Mutating a minibinder against a Moraxellaceae PIN domain nuclease

The target is the PIN domain nuclease of a toxin-antitoxin system from Moraxellaceae.

Target sequence: MKLLLDTHTALWLFNHHEHLSANVKALLLDENNSLHISIASVWEVAIKNSLGKLSDFSGGLQAFLSAIQRSQIELVPIAVKHIQLIESLPFIHRDPFDRLLIATAQSNTMTILTADANIQKYDVKWQW

Starting binder: MREFKGPLKTRREKIRTIWDFKDITKKKARGEEIDFERFFELLRTHAVTYGGKDEAFLRSLLSQ

In silico complex, binder last:
């Protein structure tokens, strides 16, 4: 499976694996799955750091990016086709980061690893 | 002298090492007894696999 981690799942992978479900842990360790994190999540982490909310990555955004690269997790850029899909998404909630993650997952046939009930309301594949 | 193990190759091994290292460092921070040989092996494996600033930091801990 192609797996897309939401922002919380990505942070928990590196710092709080006790917060991951048993199912998500198994999916992350399965070598047949490819792991992906969106640039949208990188942007959200930068915001959290600027607000003083990123205590687990004392090196800030660079430490987060380095952890992604070293763990063989692919960064997914924001593409025009992802933005085009946002126009057709229902307004179930208004979080722009989540809506971009959903569009990315739909466009690339990815399954989102997320505990977020708002994301889970969309017509998108997800696991937890 | 123990056999030198090269960098971890698989994503499973890399992720597992991160989790094991976080577990043992959290135990140490709480003042719990830890298996020092396990701790040292995780430090070594992590430094070989990830390198860079993490390696320099881990080496400074070993010199204490």
């Amino acid at each position: 499976m192609k797996l897309l981690l939401d922002t919380h799942t990505a942070l928990w992978l590196f710092n709080h694996h006790e917060h991951l479900s048993a199912n998500v842990k198994a999916l992350l360790l399965d070598e047949n799955n490819s792991l992906h994190i969106s640039i949208a999540s990188v942007w959200e982490v930068a915001i959290k750091n600027s607000l003083g909310k990123l205590s687990d990555f004392s090196g800030g955004l660079q430490a987060f990016l380095s952890a992604i690269q070293r763990s063989q997790i692919e960064l997914v850029p924001i593409a025009v086709k992802h933005i085009q899909l946002i126009e057709s998404l229902p307004f179930i909630h208004r979080d722009p980061f989540d809506r971009l993650l959903i569009a990315t997952a739909q466009s690339n046939t990815m399954t989102i690893l997320t505990a977020d009930a708002n994301i889970q309301k969309y017509d998108v594949k997800w696991q937890w | 002298m123990r056999e030198f193990k090269g960098p971890l190759k698989t994503r499973r091994e890399k992720i597992r090492t991160i989790w094991d290292f976080k577990d043992i460092t959290k135990k140490k921070a709480r003042g719990e007894e830890i298996d020092f040989e396990r701790f040292f092996e995780l430090l070594r494996t992590h430094a070989v696999t990830y390198g860079g600033k993490d390696e320099a930091f881990l080496r400074s801990l070993l010199s204490q």

All structures and binding effects here are predictions from computed models, not measurements.

1. The binder takes K9E, R11I and I18V. K9 grazes target Q72, and I18 rests on target F14. R11 hydrogen-bonds to the target's D30 and N33 backbone and also contacts E31, L35 and Q72. The combination is expected to hurt, so the start remains the working design. No reliable pose emerges; isoleucine's inability to make arginine's side-chain hydrogen bonds is one possible cause.

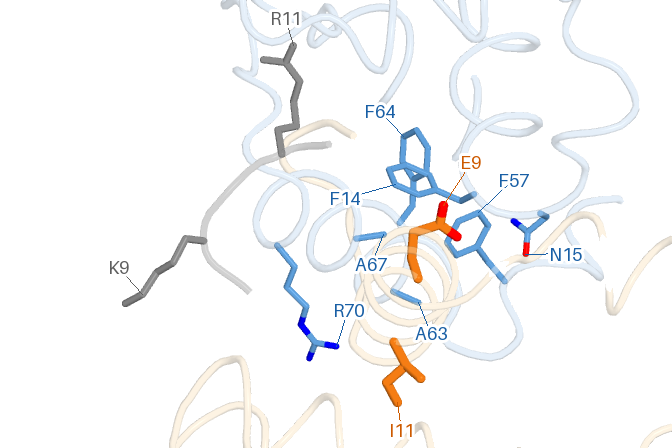
Binder R11I and K9E with target F14, N15, F57 and R70; in the close-ups, old side chains are gray, new ones orange and target residues blue. Dashes in these pictures mark polar contacts in a single prediction; some don't hold up in repeat predictions, and the text doesn't count them.

2. R11P, I15A and R16Y change the binder's first helix, where I15 lies against target L13 and L29 and R16 brushes L29. This mutant is expected to hurt binding, and its placement is uncertain. Proline may distort the helix, while alanine offers the leucines less nonpolar surface.

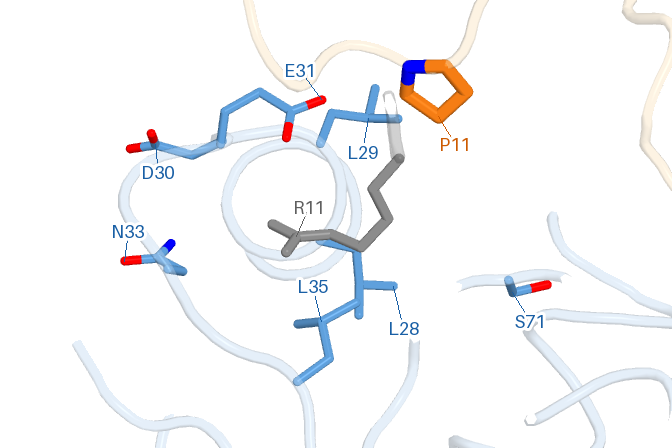
Binder R11P with target L28, D30, E31, N33 and L35.

3. K26E and D54W each replace a salt-bridging residue. Binder K26 pairs with target E18 and hydrogen-bonds to the N15 backbone; binder D54 pairs with target R70. The pair is expected to hurt. The model finds no dependable pose, plausibly because neither charge pairing can survive.

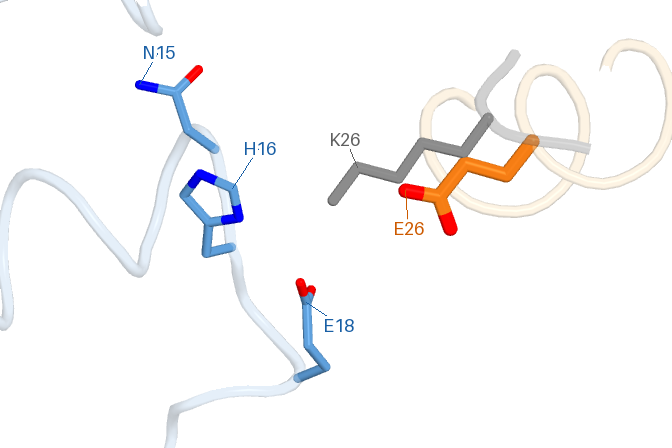
Binder K26E beside target N15, H16 and E18.

4. K9R, R11V and K26Y alter the binder's light touch on target Q72, its bonds to the D30 and N33 backbone, and its salt bridge to E18. Together they are expected to hurt, with no well-defined complex. Losing the long, basic hydrogen-bond donors at 11 and 26 could be responsible.

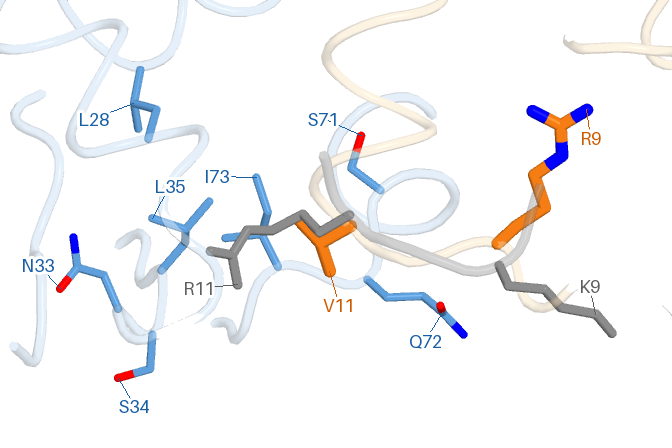
Binder R11V and K9R near target L28, N33, L35 and Q72.

5. W19Y replaces a binder tryptophan that hydrogen-bonds to the target's L13 backbone and lies against L13, H17, K25 and L29. Even this aromatic swap is expected to hurt, leaving the pose unresolved. Tyrosine probably cannot match both the indole's broad face and the position of its NH.

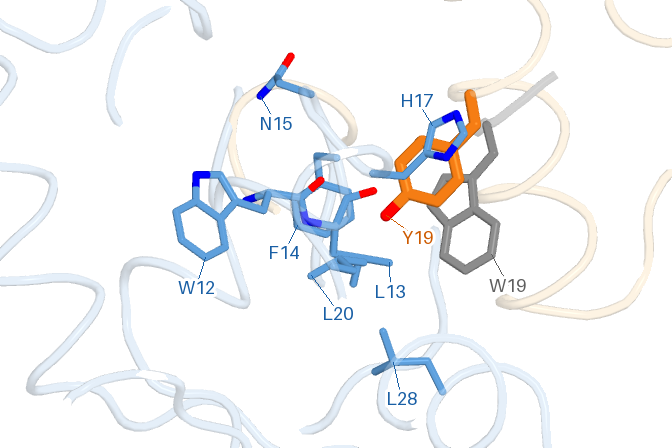
Binder W19Y among target L13, F14, H17 and L28.

6. K26V changes only the binder lysine that reaches target N15 and E18. The mutation is expected to hurt, and the binder cannot be placed reliably. Short, nonpolar valine offers neither a side-chain hydrogen bond nor a charge, which suggests this site needs a long polar residue.

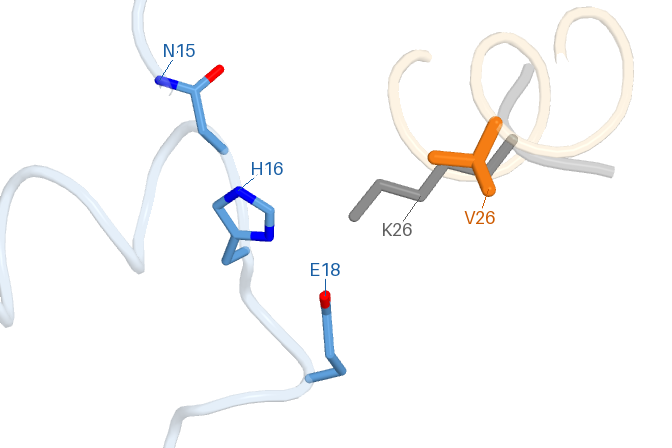
Binder K26V facing target N15, H16 and E18.

7. D23Y puts a ring where the binder's aspartate hydrogen-bonds to target H17. It is expected to hurt binding. No trustworthy pose results, but a small hydrogen-bond acceptor may suit the histidine better than a bulky aromatic.

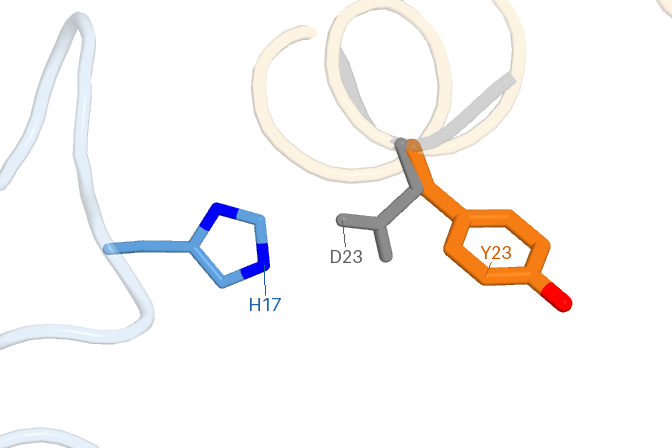
Binder D23Y next to target H17.

8. I15M, I18Q and D23E change the binder's contacts with target L13 and L29, with F14, and with H17, respectively. The set is expected to hurt, and the docking is uncertain. Polar glutamine may be a poor partner for F14, though the longer side chains at 15 and 23 could also contribute.

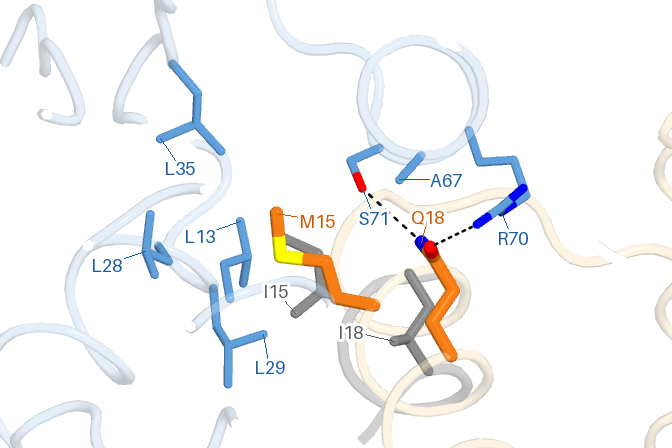
Binder I15M and I18Q with target L13, L28, L29 and L35.

9. R11Y and R12Y replace neighboring binder arginines. R11 bonds to the target's D30 and N33 backbone, while R12 leans on L29 and bonds to E31 through its own backbone. The tyrosines are expected to hurt, giving no credible pose. Neutral rings may fit this acidic loop less well than flexible, positive side chains.

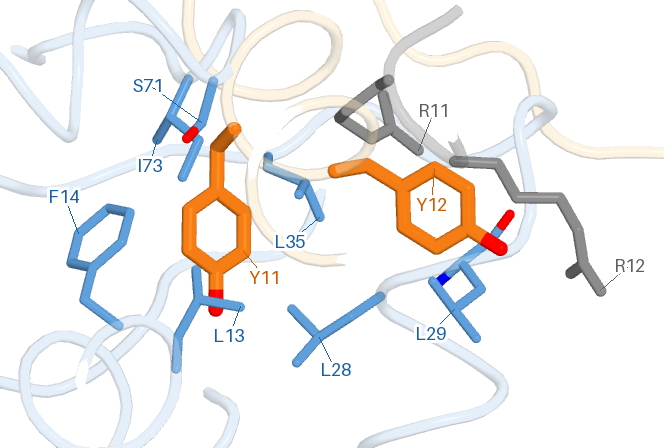
Binder R11Y and R12Y near target L28, L29 and L35.

10. A56I enlarges a residue in the binder's third helix that has no consistent target contact. This is expected to help, and the mutant becomes the working design. I56 now sits against target Q62 and A63, probably because the larger nonpolar side chain spans a gap that alanine leaves open.

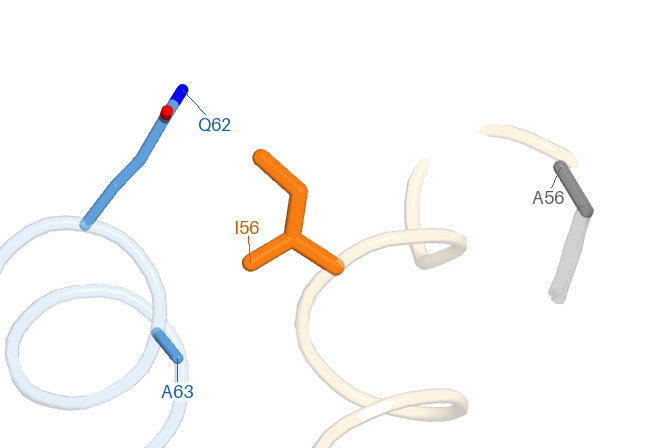
Binder A56I beside target Q62 and A63.

11. K9E, K14Y and I18V are tried on the working design. Binder K9 skims target Q72, K14 lies against it, and I18 meets F14. The mutant is expected to hurt binding and has no settled pose. It shares K9E and I18V with mutant 1, casting suspicion on them without isolating either.

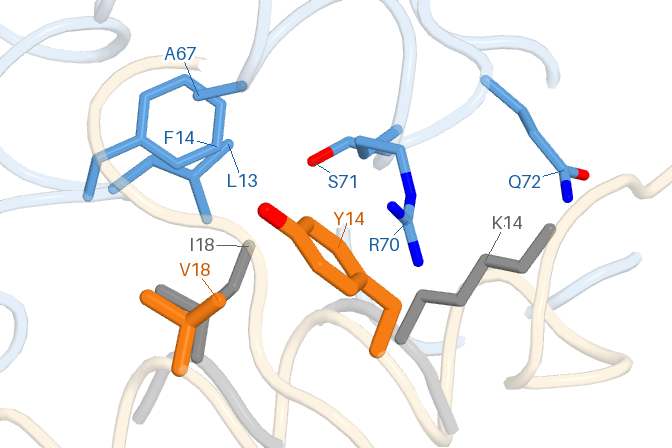
Binder K14Y and I18V with target L13, F14, R70 and Q72.

12. K9R and S60F replace two lightly engaged binder residues, K9 near target Q72 and S60 near target N15, F57, S58 and A63. The pair is expected to help greatly and is carried forward. R9 still only grazes Q72, whereas F60 nestles against target F14, N15, F57 and A63. Binder F57 also gains target S66, and the binder's Q64 backbone bonds to N15, while binder Y50 loses a hydrogen bond to the R70 backbone. Filling a largely nonpolar patch with F60 is the likeliest explanation, although it is not tested alone.

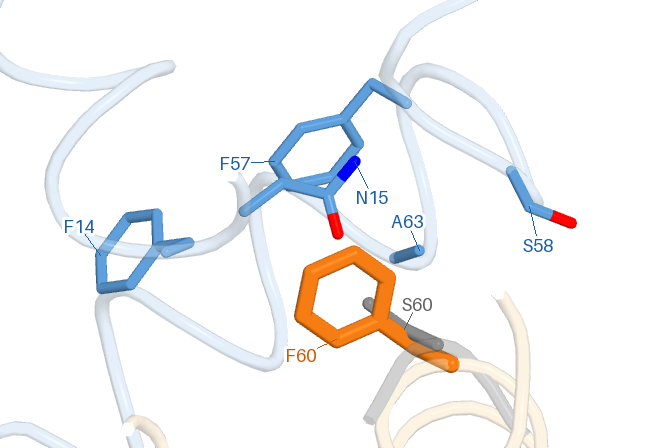
Binder S60F among target F14, N15, F57, S58 and A63.

13. F57L shrinks the binder residue lying across target S66, A67 and R70. The change is expected to hurt badly. Leucine keeps A67 and R70 but loses S66; binder Q64 also loses its bond to target N15, while binder S63 gains one to S58. A flat ring probably covers this helical surface better.

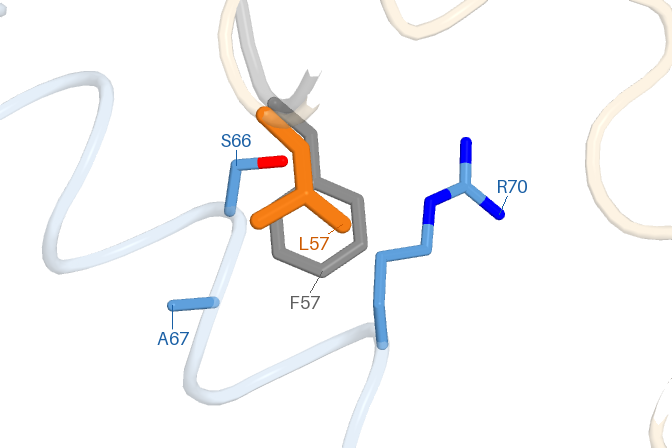
Binder F57L against target S66, A67 and R70.

14. R16E, K26R and F39Y come together. In the working design, binder R16 rests on target L29, K26 hydrogen-bonds to H16 and the N15 backbone, and F39 has no steady target contact. All three are kept, since the mutant is expected to help. E16 retains L29, Y39 still lacks a target partner, and R26 bonds to both the backbone and side chain of N15. Binder D23 gains packing against target H17, though binder Q64 loses its N15 bond. Arginine's extra donors may explain the gain, but no mutation is isolated.

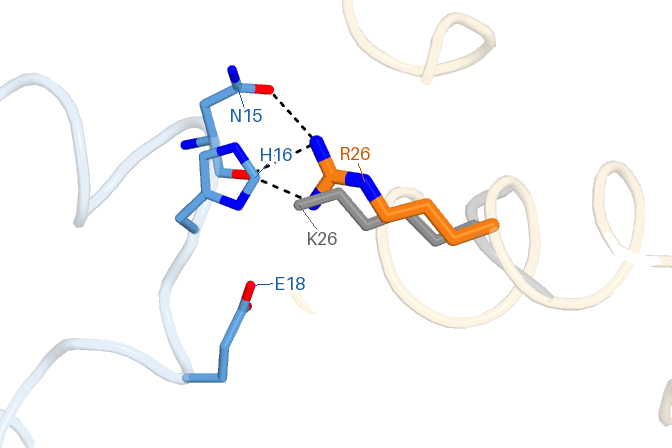
Binder K26R with target N15, H16 and E18.

15. I18Y, W19T and K22Q alter binder residues that touch target F14, the surface from L13 to L29, and N15, respectively. This is expected to hurt severely, and no convincing pose remains. Given the result for W19Y alone, losing tryptophan is a likely contributor.

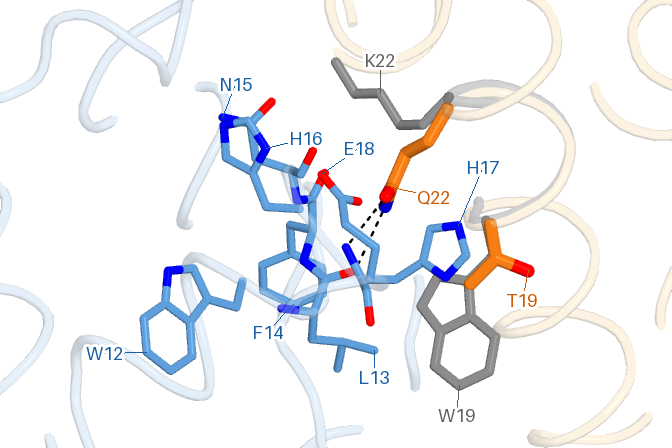
Binder K22Q and W19T near target L13, F14, N15 and H17.

16. F40R changes a residue in the binder's second helix with no lasting target contact. It is expected to make little difference and is not kept. R40 finds no target partner either, which may explain the tolerance, although binder R11 loses its backbone bond to target Q72.

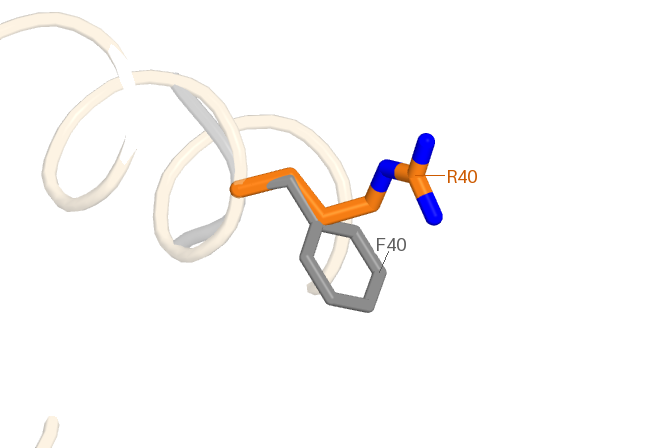
Binder F40R, with no target residue close enough to draw.

17. I56M and S63D change binder I56, which sits on target Q62 and A63, and binder S63, which brushes target S58. The pair is expected to hurt. Yet M56 keeps both partners, and D63 packs against and hydrogen-bonds to S58, so the contacts do not explain the loss.

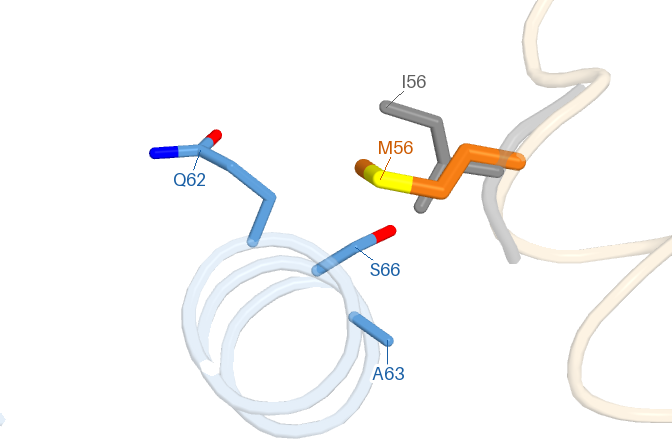
Binder I56M beside target Q62, A63 and S66.

18. P7A, K28L and A47L affect binder positions without stable target contacts. The mutant is expected to hurt binding. The new residues make no such contacts either, leaving the cause unclear; an effect on the binder's fold is possible.

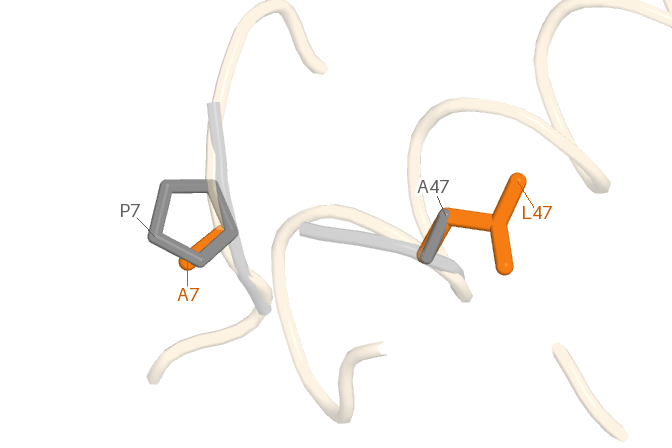
Binder P7A and A47L, with no target residue within drawing range.

19. E41S and H46L replace second-helix binder residues that have no regular contact with the target. They are expected to hurt substantially. Neither gains a partner, but binder K14, I18 and K22 lose their packing on target Q72, F14 and N15, respectively. New hydrogen bonds join the binder's R9 backbone to Q72 and binder K14 to the R70 backbone. The mutations may indirectly shift how the first helix sits.

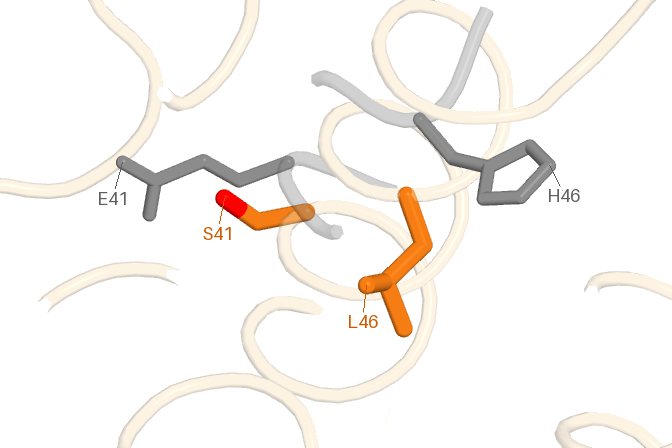
Binder E41S and H46L, with no target residue nearby to show.

The best design is mutant 14, carrying K9R, R16E, K26R, F39Y, A56I and S60F. It is predicted to bind far better than the start, with a confidently modeled interface.

Final binder: MREFKGPLRTRREKIETIWDFKDITRKKARGEEIDFERYFELLRTHAVTYGGKDEIFLRFLLSQ

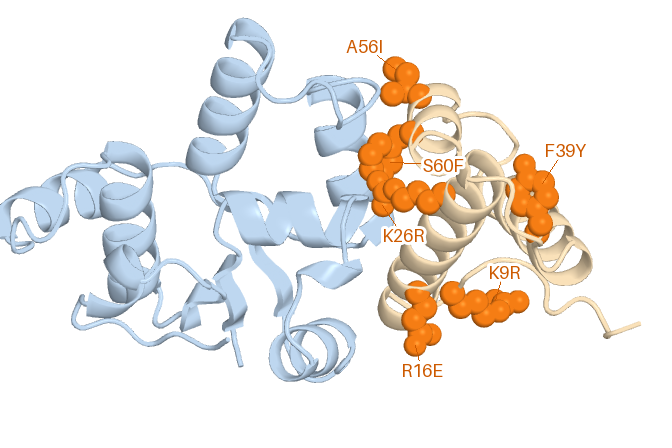
The final complex, with the target pale blue, the binder pale orange and side chains that differ from the start as orange spheres.

For this target, the predictions favor a first helix with I15, I18 and especially W19 covering target L13, F14 and L29. Polar binder residues flank them: R11 at the backbone of the target's D30–N33 loop, K22 at N15, a short acidic D23 at H17, and a long basic residue at 26 reaching N15. Of these, only 19, 23 and 26 are tested singly.

Further along the binder, the models favor large nonpolar side chains: isoleucine at 56 against target Q62 and A63, phenylalanine at 57 against A67 and R70, and phenylalanine at 60 against F14, N15, F57 and A63. Binder Y50 and the acidic D54 also meet target R70.

The predictions argue against shrinking binder W19 or F57, putting an aromatic ring at 23, or giving up the basic side chains at 11 and 26. They also counsel caution away from the interface, where mutations can lower predicted binding without touching the target.